# An antibody Fv against a nuclear transport factor 2 family protein

A tyrosine on a beta strand marks this site, offering a partner both an aromatic ring to lean on and a hydroxyl to hydrogen bond with. Around it lie hydrophobic side chains, lysines and a turn of paired asparagines. The target is a nuclear transport factor 2 family protein from the Terrabacteria group, and the binder is an antibody Fv.

Target sequence: MKLEVMYHCGNAPKMERVIDLTIALSKKDIDTVKTHVREDFTWKIVGENHVVKLEQLSQTLTTKPQILELIVKNALSHGKGAMCEGIMTFNNGLTYEFCNIVQFVNTAKDALIKEAHTYFIKT

Starting design: VH: QVQLVQSGAEVKKPGASVKVSCKASGYTFIYDLMNWMRQAPGQGLEWMGWIIPRNGLTTYADKFQGRVTFTLDTSISTAYMELSRLRSDDTAVYYCARASTRSLFDALDYWGQGTLVTVSS VL: DVVMTQSPLSLPVTLGQPASISCRSSQSLLFYDGNTYLHWYLQKPGQSPQLLIYLASKRASGVPDRFSGSGSGTDFTLKISRVEAEDVGVYYCMQFFDVPTTFGQGTKLEIK

Here is the predicted structure of the unmutated complex.
Amino acid sequence: MKLEVMYHCGNAPKMERVIDLTIALSKKDIDTVKTHVREDFTWKIVGENHVVKLEQLSQTLTTKPQILELIVKNALSHGKGAMCEGIMTFNNGLTYEFCNIVQFVNTAKDALIKEAHTYFIKT
Amino acid sequence: QVQLVQSGAEVKKPGASVKVSCKASGYTFIYDLMNWMRQAPGQGLEWMGWIIPRNGLTTYADKFQGRVTFTLDTSISTAYMELSRLRSDDTAVYYCARASTRSLFDALDYWGQGTLVTVSS
Amino acid sequence: DVVMTQSPLSLPVTLGQPASISCRSSQSLLFYDGNTYLHWYLQKPGQSPQLLIYLASKRASGVPDRFSGSGSGTDFTLKISRVEAEDVGVYYCMQFFDVPTTFGQGTKLEIK
């Protein structure tokens, strides 16, 4: 997977966390995803109107096309929330703008992510 | 109006190579994937791969990996498919087709007229 | 690879009667955006294939409304409400969900 992160490094740990989760999901790296999220983690894919629980994650990702290129254009955080947005190109040639929005369980730097919402817009 | 015009029929011997051209008109060439398919006599359609005109990235079906090459000349809006080390079972009609990425979600909305390649000893 | 299976492979039909063609994929074609990446094509005798239906159910421009597509997940249907002589040819379903992109075997529609 080709990766470009246009966000500039700083003291923004929750922005780094949502970016790291996005990269891990894009690579289908279940082990890394598990280090970021709670056992009761839910992932809502808003376009599908479908909620994926952590125990379903491997099956869900296995049936999806691989991502060839991930571009992270922006990230923001506030309180328990963080988001990043950018572009994904899949190995079937489809390209999407995306936004991943996460909620942490608390404001600590090492807090686990309780839920994520992902939007995909065809471009 | 969108049009894809392919080069004419070819007769080749086993072991040779063939290069089929596909000239596009009526749309902006770099925005849509160019796909290549073939159809052996009396058989169904078989996908060979695609090329992204904007950046030249290619994807080939495993069956053709190592024998097929897709190229572009964007100055004349033309795509090329070259198949090497031809065998008799490569005898087929070869098609180019546009994947309408922006409006039809990569459906193949316009096809070339086809190019018959006959491989015979 | 995603395997596409069509039935029937041969479909003799009387003019003016309905026709139905089935297509099954070996996995779901539902993508993250909520769309189902299944397309239908018709290849008339001696011609290049032409797009009929995209995203399982949407008619391409210029396709008569007697053609309709339905289905989701893994099971899909193309229907012709009243077959006309110009509908003769081979119908293909195609997935553009995963690489390699694959076609069904084709369904040859003929007038009895």
């Amino acid at each position: 997977m080709k990766l470009e992160v246009m966000y500039h490094c700083g003291n923004a740990p929750k922005m780094e966390r949502v970016i790291d989760l996005t990269i891990a999901l894009s690579k289908k790296d279940i082990d890394t995803v598990k280090t970021h999220v709670r056992e009761d983690f839910t992932w809502k894919i808003v376009g599908e109107n479908h909620v994926v629980k952590l125990e379903q994650l491997s099956q869900t990702l296995t049936t999806k096309p691989q991502i060839l290129e991930l571009i992270v254009k922006n990230a923001l955080s506030h309180g328990k929330g963080a988001m990043c947005e950018g572009i994904m190109t899949f190995n079937n040639g489809l390209t999407y703008e995306f936004c991943n929005i996460v909620q942490f369980v608390n404001t600590a730097k090492d807090a686990l992510i309780k839920e994520a919402h992902t939007y995909f817009i065809k471009t | 109006q969108v049009q894809l015009v392919q080069s004419g029929a070819e007769v080749k011997k086993p072991g040779a190579s063939v290069k089929v051209s596909c000239k596009a008109s009526g749309y902006t060439f770099i925005y849509d994937l160019m796909n290549w398919m073939r159809q052996a006599p009396g058989q169904g359609l078989e996908w060979m791969g695609w090329i992204i005109p904007r950046n030249g990235l290619t994807t080939y079906a495993d069956k053709f990996q190592g024998r097929v090459t897709f190229t572009l000349d964007t100055s004349i809006s033309t795509a090329y498919m070259e198949l090497s080390r031809l065998r008799s079972d490569d005898t087929a009609v070869y098609y180019c087709a546009r994947a309408s990425t922006r409006s039809l979600f990569d459906a193949l909305d316009y096809w070339g007229q086809g190019t018959l390649v006959t491989v015979s000893s | 690879d995603v395997v596409m299976t069509q039935s029937p492979l041969s479909l003799p039909v009387t003019l003016g009667q309905p026709a139905s063609i089935s297509c099954r994929s070996s996995q779901s074609l539902l993508f993250y955006d909520g769309n189902t990446y299944l397309h239908w094509y018709l290849q008339k005798p001696g011609q290049s294939p032409q797009l009929l239906i995209y995203l399982a159910s949407k008619r391409a421009s210029g396709v008569p409304d007697r053609f309709s597509g339905s289905g989701s997940g893994t099971d899909f249907t193309l229907k012709i409400s009243r077959v006309e002589a110009e509908d003769v040819g081979v119908y293909y379903c195609m997935q553009f969900f995963d690489v390699p992109t694959t076609f069904g075997q084709g369904t040859k529609l003929e007038i009895k």

The effect of each substitution is inferred from a computed assessment of the interface, so structures and outcomes alike are predictions, not measurements. Binder residues are labelled HC for the heavy chain or LC for the light chain, and are numbered sequentially along each chain, not by an antibody convention.

In the starting model, LC D33 and LC Y37 of CDR-L1 hydrogen bond to that tyrosine, target Y96. From the same loop, LC F31 rests against target P65, F90, L94 and Y96, while LC Y32 reaches target I45, K64, F90 and F120. CDR-L3 and HC W50 meet the turn at target N91 to G93, and CDR-H3 lies by target L94 and K122.

Step 1. HC L57->M leaves the modelled interface about the same. The leucine, in CDR-H2, has no consistent contact with the target, and the methionine only grazes target L68. Exchanging one medium-sized hydrophobic side chain for another at the rim seems to matter little. The starting design remains the best design so far.

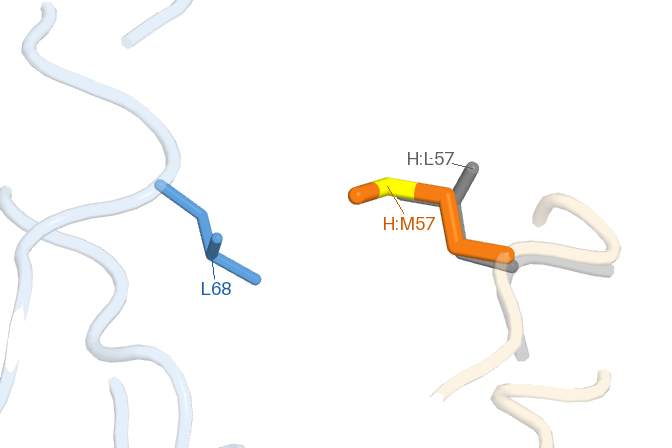
HC L57->M beside target L68, with the old side chain in gray, the new one in orange and the target in blue. Only one of the repeated predictions is pictured each time, with dashes for its possible hydrogen bonds; the text follows the consensus of the predictions, so the two can differ.

Step 2. LC F97->Y gives a better predicted binder. Either ring at this CDR-L3 position lies against target P65, and the backbone hydrogen bonds to target N92 in both cases. Tyrosine adds a hydrogen bond to the backbone of target T63, a likely source of the gain, since the hydroxyl finds a partner at no cost to the ring's packing. Elsewhere LC L30 meets target E48 and LC D98 meets target P65, while backbone hydrogen bonds from HC T101 to target K122 and from LC Y32 to target E48 disappear. The substitution is carried forward.

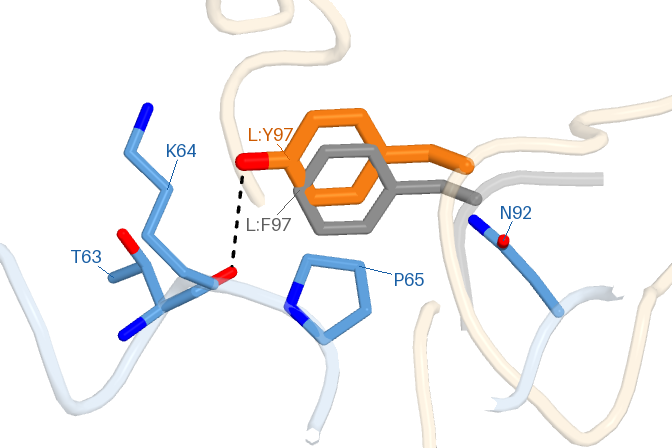
LC F97->Y with target T63, K64, P65 and N92.

Step 3. With LC Y37->V, predicted binding is essentially unchanged. The tyrosine touches target L94 and hydrogen bonds to target Y96, whereas the short valine reaches neither. Backbone hydrogen bonds appear elsewhere, joining HC T101 to target K122, LC Y32 to target E48 and LC G34 to target G47, and these may offset the loss. The best design so far keeps its tyrosine.

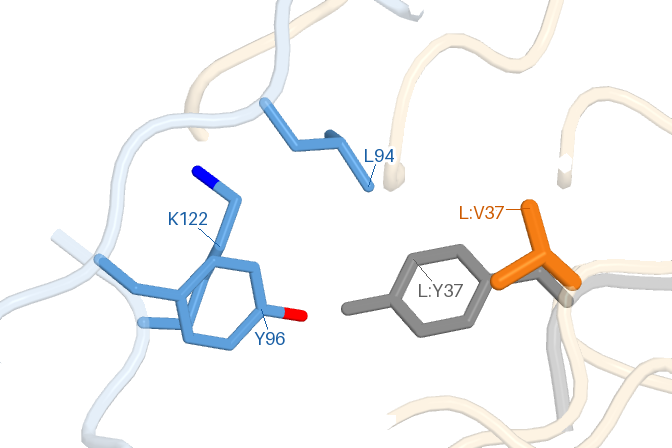
LC Y37->V with target L94, Y96 and K122.

Step 4. LC V99->W makes a poorer predicted binder. Valine at this CDR-L3 position sits against target N91 and N92, but tryptophan holds only N91. A contact gained between LC F31 and target L94 does not make up the difference. The large indole probably fits the turn less well than a compact side chain, and valine stays.

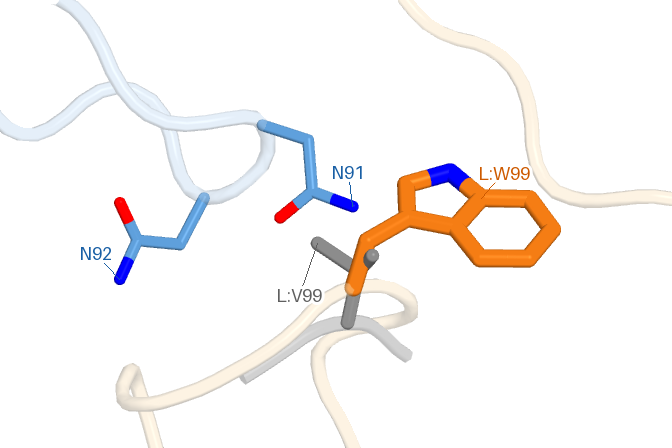
LC V99->W beside target N91 and N92.

Step 5. HC I52->K and LC T101->F are made together, and the modelled interface improves. Neither original residue engages the target consistently. The lysine, in CDR-H2, now brushes target T95, and the phenylalanine, in CDR-L3, settles against target N92. LC Y97 also gains a hydrogen bond to target K64. Longer side chains may help by closing gaps around the turn, but their contributions cannot be separated here. Both are carried forward.

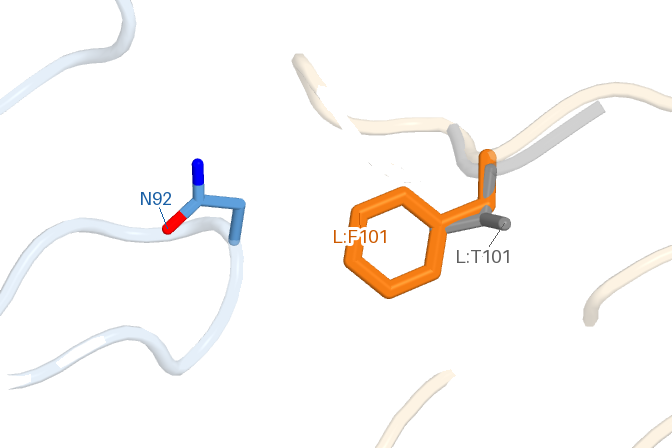
LC T101->F beside target N92.

Step 6. Combining HC W50->S, LC Y32->H and LC Y97->T yields a far poorer predicted binder. Beforehand, HC W50 covers target N92 and G93 and hydrogen bonds to the backbone of N91. LC Y32 lies among target W43, I45, K64, F90 and F120, and LC Y97 engages target K64, P65 and N92. The variant cannot be placed reliably on the target, so its contacts are unknown. Shrinking these aromatic residues at once plausibly removes too much packing surface, though no single substitution can be blamed. All three are discarded.

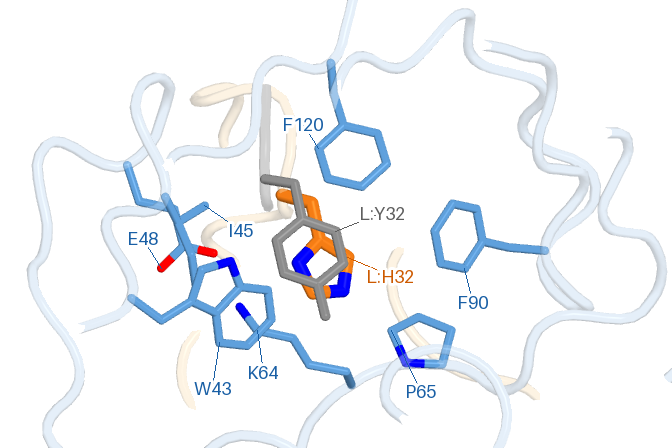
LC Y32->H, overlaid on the earlier design's pose, with target W43, I45, E48, K64, P65, F90 and F120.

Step 7. LC Y32->V produces a better predicted binder. Valine keeps the tyrosine's contacts with target I45 and F120, gives up those with W43, K64 and F90, and adds one with Y96. The hydrogen bond from LC Y97 to target K64 is also lost. A compact, wholly nonpolar side chain may sit more comfortably on this hydrophobic patch than a long ring with a polar tip. The valine joins the best design so far.

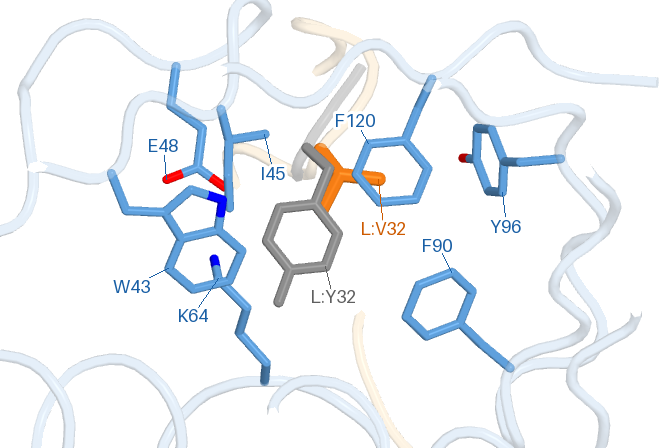
LC Y32->V among target W43, I45, E48, K64, F90, Y96 and F120.

Step 8. After HC L104->G, LC D98->M and LC V99->A, the modelled interface improves. The CDR-H3 leucine has no lasting target contact, and the glycine only skims target K122. Methionine lies on target P65 as aspartate does, but offers the proline ring a nonpolar partner. Alanine stays against target N91 and adds a hydrogen bond to it through its own backbone, perhaps because a smaller side chain lets the loop approach more closely. Further off, HC K52 now hydrogen bonds to target T95 and the backbone of G93, and HC T101 meets target L94, while HC F105 leaves target K122 and LC F31 leaves target L94. The gain belongs to the group, and all three substitutions are kept.

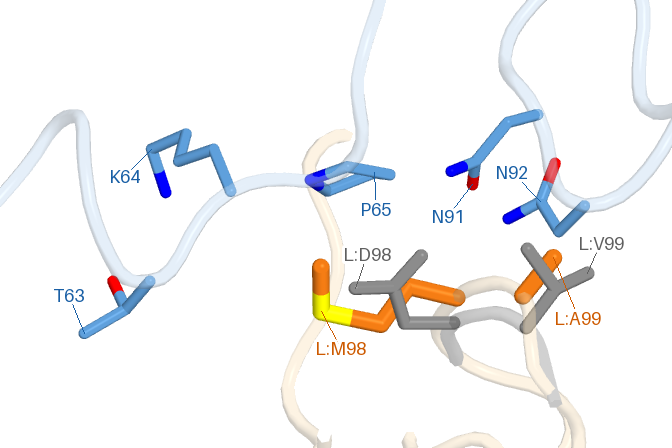
LC D98->M and LC V99->A with target T63, K64, P65, N91 and N92.

Step 9. HC S100->Y, LC F31->A and LC F96->N are introduced together, and the modelled interface deteriorates sharply. HC position 100 has no settled target contact with either residue. LC F31 lies against target P65, F90 and Y96, where alanine merely grazes Y96. LC F96 rests on target L94, whereas asparagine only brushes target N92. Also lost are the links from HC K52 to target G93, HC T101 to target L94 and LC L30 to target E48. Reduced hydrophobic cover is one possible cause, and disturbance of CDR-H3 by a bulky tyrosine is another. None of the three is retained.

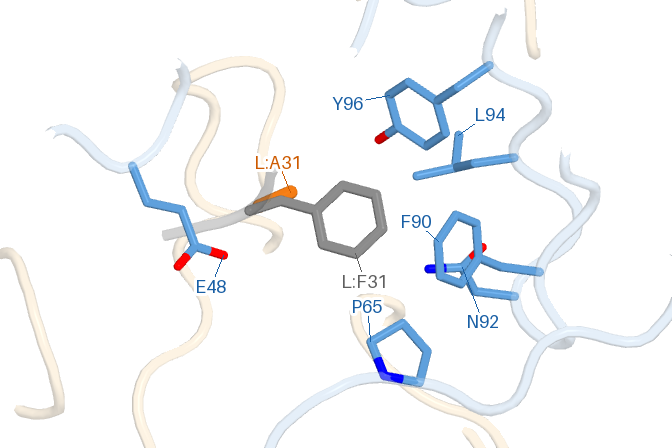
LC F31->A with target E48, P65, F90, N92, L94 and Y96.

Step 10. The pair HC L57->G and HC G104->Y gives a poorer predicted binder. In the best design so far, HC L57 leans on target L68, a contact that glycine cannot supply. Tyrosine at HC 104 loses the glycine's light touch on target K122 and finds no stable partner, although HC F105 returns to that lysine. HC W50 loses its packing against target N91 and N92, and HC K52 its bond to target G93. This suggests that CDR-H2 sits less snugly on the turn, but either substitution could be responsible. Both are dropped.

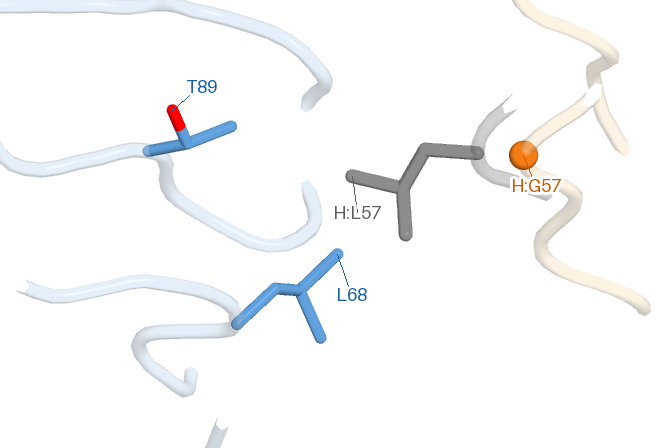
HC L57->G near target L68 and T89.

Step 11. LC F31->A, LC Y37->Q and LC F101->T together leave predicted binding about level. Alanine trades the ring's packing on target P65, F90 and Y96 for faint contact with E48 and Y96. Glutamine only skims target L94, Y96 and K122, where tyrosine rests on the first and hydrogen bonds to the others. Threonine gives up target N92, and LC D33 loses its bond to target Y96. In return, the backbone of LC F96 bonds to target N92 and LC Y97 meets target K64. The contacts do not readily explain why so much loss costs so little. The best design so far is unchanged.

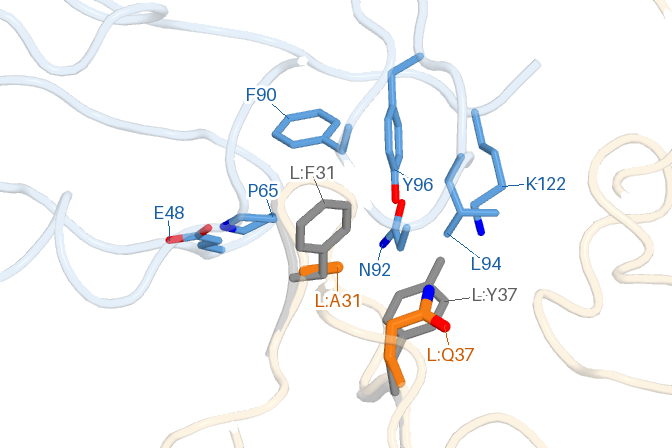
LC F31->A and LC Y37->Q with target E48, P65, F90, N92, L94, Y96 and K122.

Step 12. LC Y37->R makes no appreciable difference to the modelled interface. Arginine, with its long stem and polar tip, reproduces the tyrosine's contact with target L94 and its hydrogen bond to Y96, though not the bond to K122. Backbone hydrogen bonds form from HC T101 to target K122 and from LC G34 to target G47. Taken with the valine and glutamine variants, this points to a permissive position. Tyrosine stays.

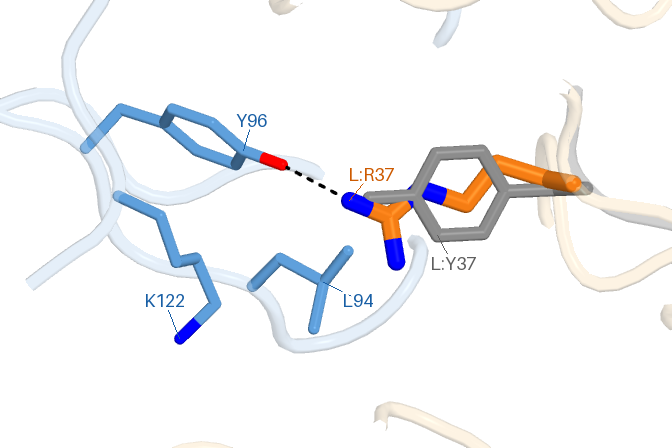
LC Y37->R with target L94, Y96 and K122.

Step 13. With LC F31->A alone, the modelled interface holds about steady. The ring's contacts with target P65, F90 and Y96 give way to a slight touch on E48, and LC Y37 loses its hydrogen bond to target Y96. The phenylalanine thus appears to contribute less than its central location suggests. By inference, the sharp decline in step 9 involves HC S100->Y, LC F96->N or an effect of the combination. The alanine is not adopted.

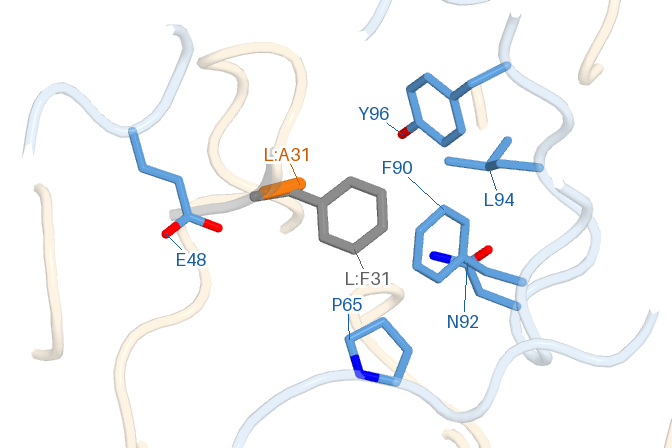
LC F31->A among target E48, P65, F90, N92, L94 and Y96.

Step 14. On making HC T101->R, the modelled interface deteriorates. Threonine at this CDR-H3 position rests on target L94. Arginine instead lies against target K122, bringing positive charges close together, and LC V32 loses a contact it has by now regained with target F90. Repulsion is a reasonable explanation, perhaps compounded by the lost packing. Threonine is retained.

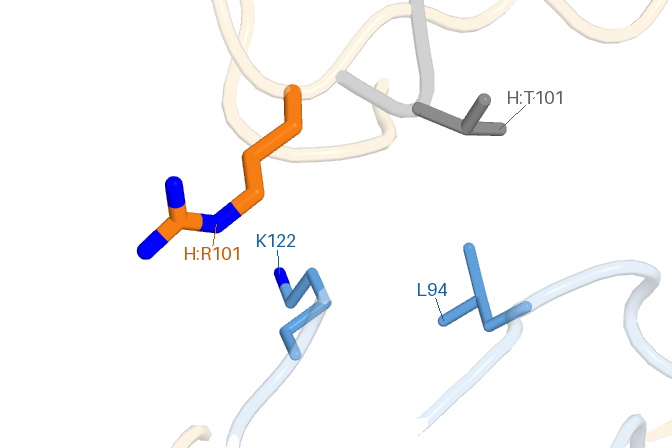
HC T101->R beside target L94 and K122.

Step 15. LC M98->E results in a poorer predicted binder. Both side chains lie on target P65, and the variant even gains a backbone hydrogen bond from LC F96 to target N92, so the contacts alone do not account for the result. A carboxylate is costly to withdraw from water, and a proline ring offers it no hydrogen bond in return. That interpretation also fits step 8, where an aspartate leaves this position as part of a favorable group. Methionine stays.

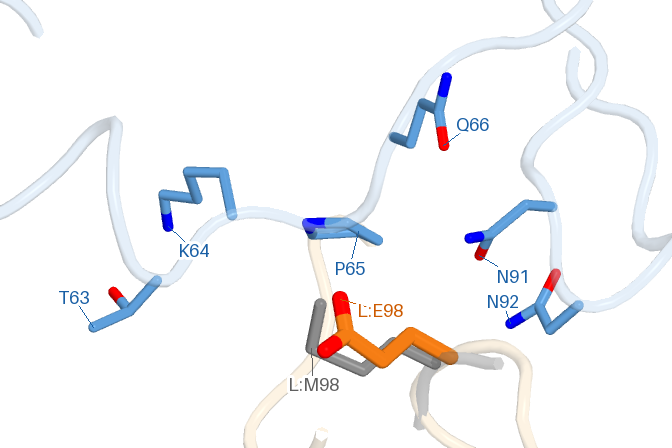
LC M98->E with target T63, K64, P65, Q66, N91 and N92.

Step 16. LC F31->W gives a much poorer predicted binder. Tryptophan keeps the phenylalanine's contacts with target P65, F90 and Y96, and adds packing on L94 and a hydrogen bond to Y96. HC L57 also reaches target T89. The neighbors in CDR-L1 suffer, however: LC L30 parts from target E48, LC V32 from target F90, and LC Y37 loses its bond to target Y96. Since alanine is tolerated here, the likely problem is excess bulk that unsettles the loop. The substitution is rejected.

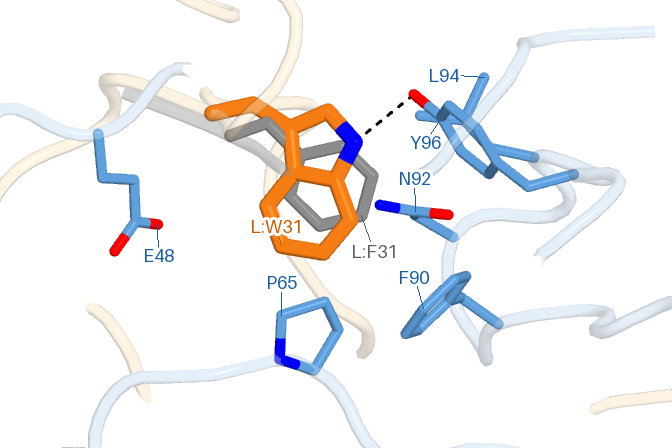
LC F31->W with target E48, P65, F90, N92, L94 and Y96.

The best design overall is the one reached in step 8. It carries HC I52->K and HC L104->G, together with LC Y32->V, LC F97->Y, LC D98->M, LC V99->A and LC T101->F. It is a far better predicted binder than the starting design, and its interface is modelled with confidence.

Final design: VH: QVQLVQSGAEVKKPGASVKVSCKASGYTFIYDLMNWMRQAPGQGLEWMGWIKPRNGLTTYADKFQGRVTFTLDTSISTAYMELSRLRSDDTAVYYCARASTRSGFDALDYWGQGTLVTVSS VL: DVVMTQSPLSLPVTLGQPASISCRSSQSLLFVDGNTYLHWYLQKPGQSPQLLIYLASKRASGVPDRFSGSGSGTDFTLKISRVEAEDVGVYYCMQFYMAPFTFGQGTKLEIK

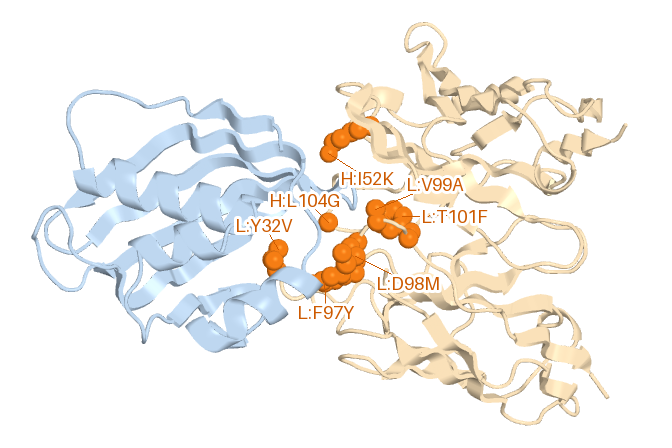
The whole final complex, with the target in pale blue, the binder in pale orange and side chains that differ from the start as orange spheres.

Against this target, the predictions favor well-fitted nonpolar packing bordered by hydrogen bonds. The clearest preferences, each isolated by a single substitution, are a compact valine at LC 32 against target I45, F90 and F120, and a tyrosine at LC 97 that covers target P65 while bonding to the backbone of T63. Beside that proline, LC 98 does better with nonpolar methionine than with acidic glutamate.

Around the target's N91 to G93 turn, the favored arrangement has an aromatic HC W50, a hydrogen-bonding HC K52 and a small LC A99. Hydrophobic HC L57 and LC F96 cover target L68 and L94, respectively. Support for these choices comes mainly from grouped substitutions and is less certain. In the final model, HC D106 also forms a salt bridge with target K122 and LC D33 bonds to target Y96, though neither is tested. LC 37 accepts varied side chains, and the rings at LC 31 and LC 101 appear dispensable.

The predictions disfavor tryptophan at LC 31 or LC 99, a positive charge at HC 101 next to target K122, a negative charge at LC 98, and shrinking HC 50, LC 32 and LC 97 all at once.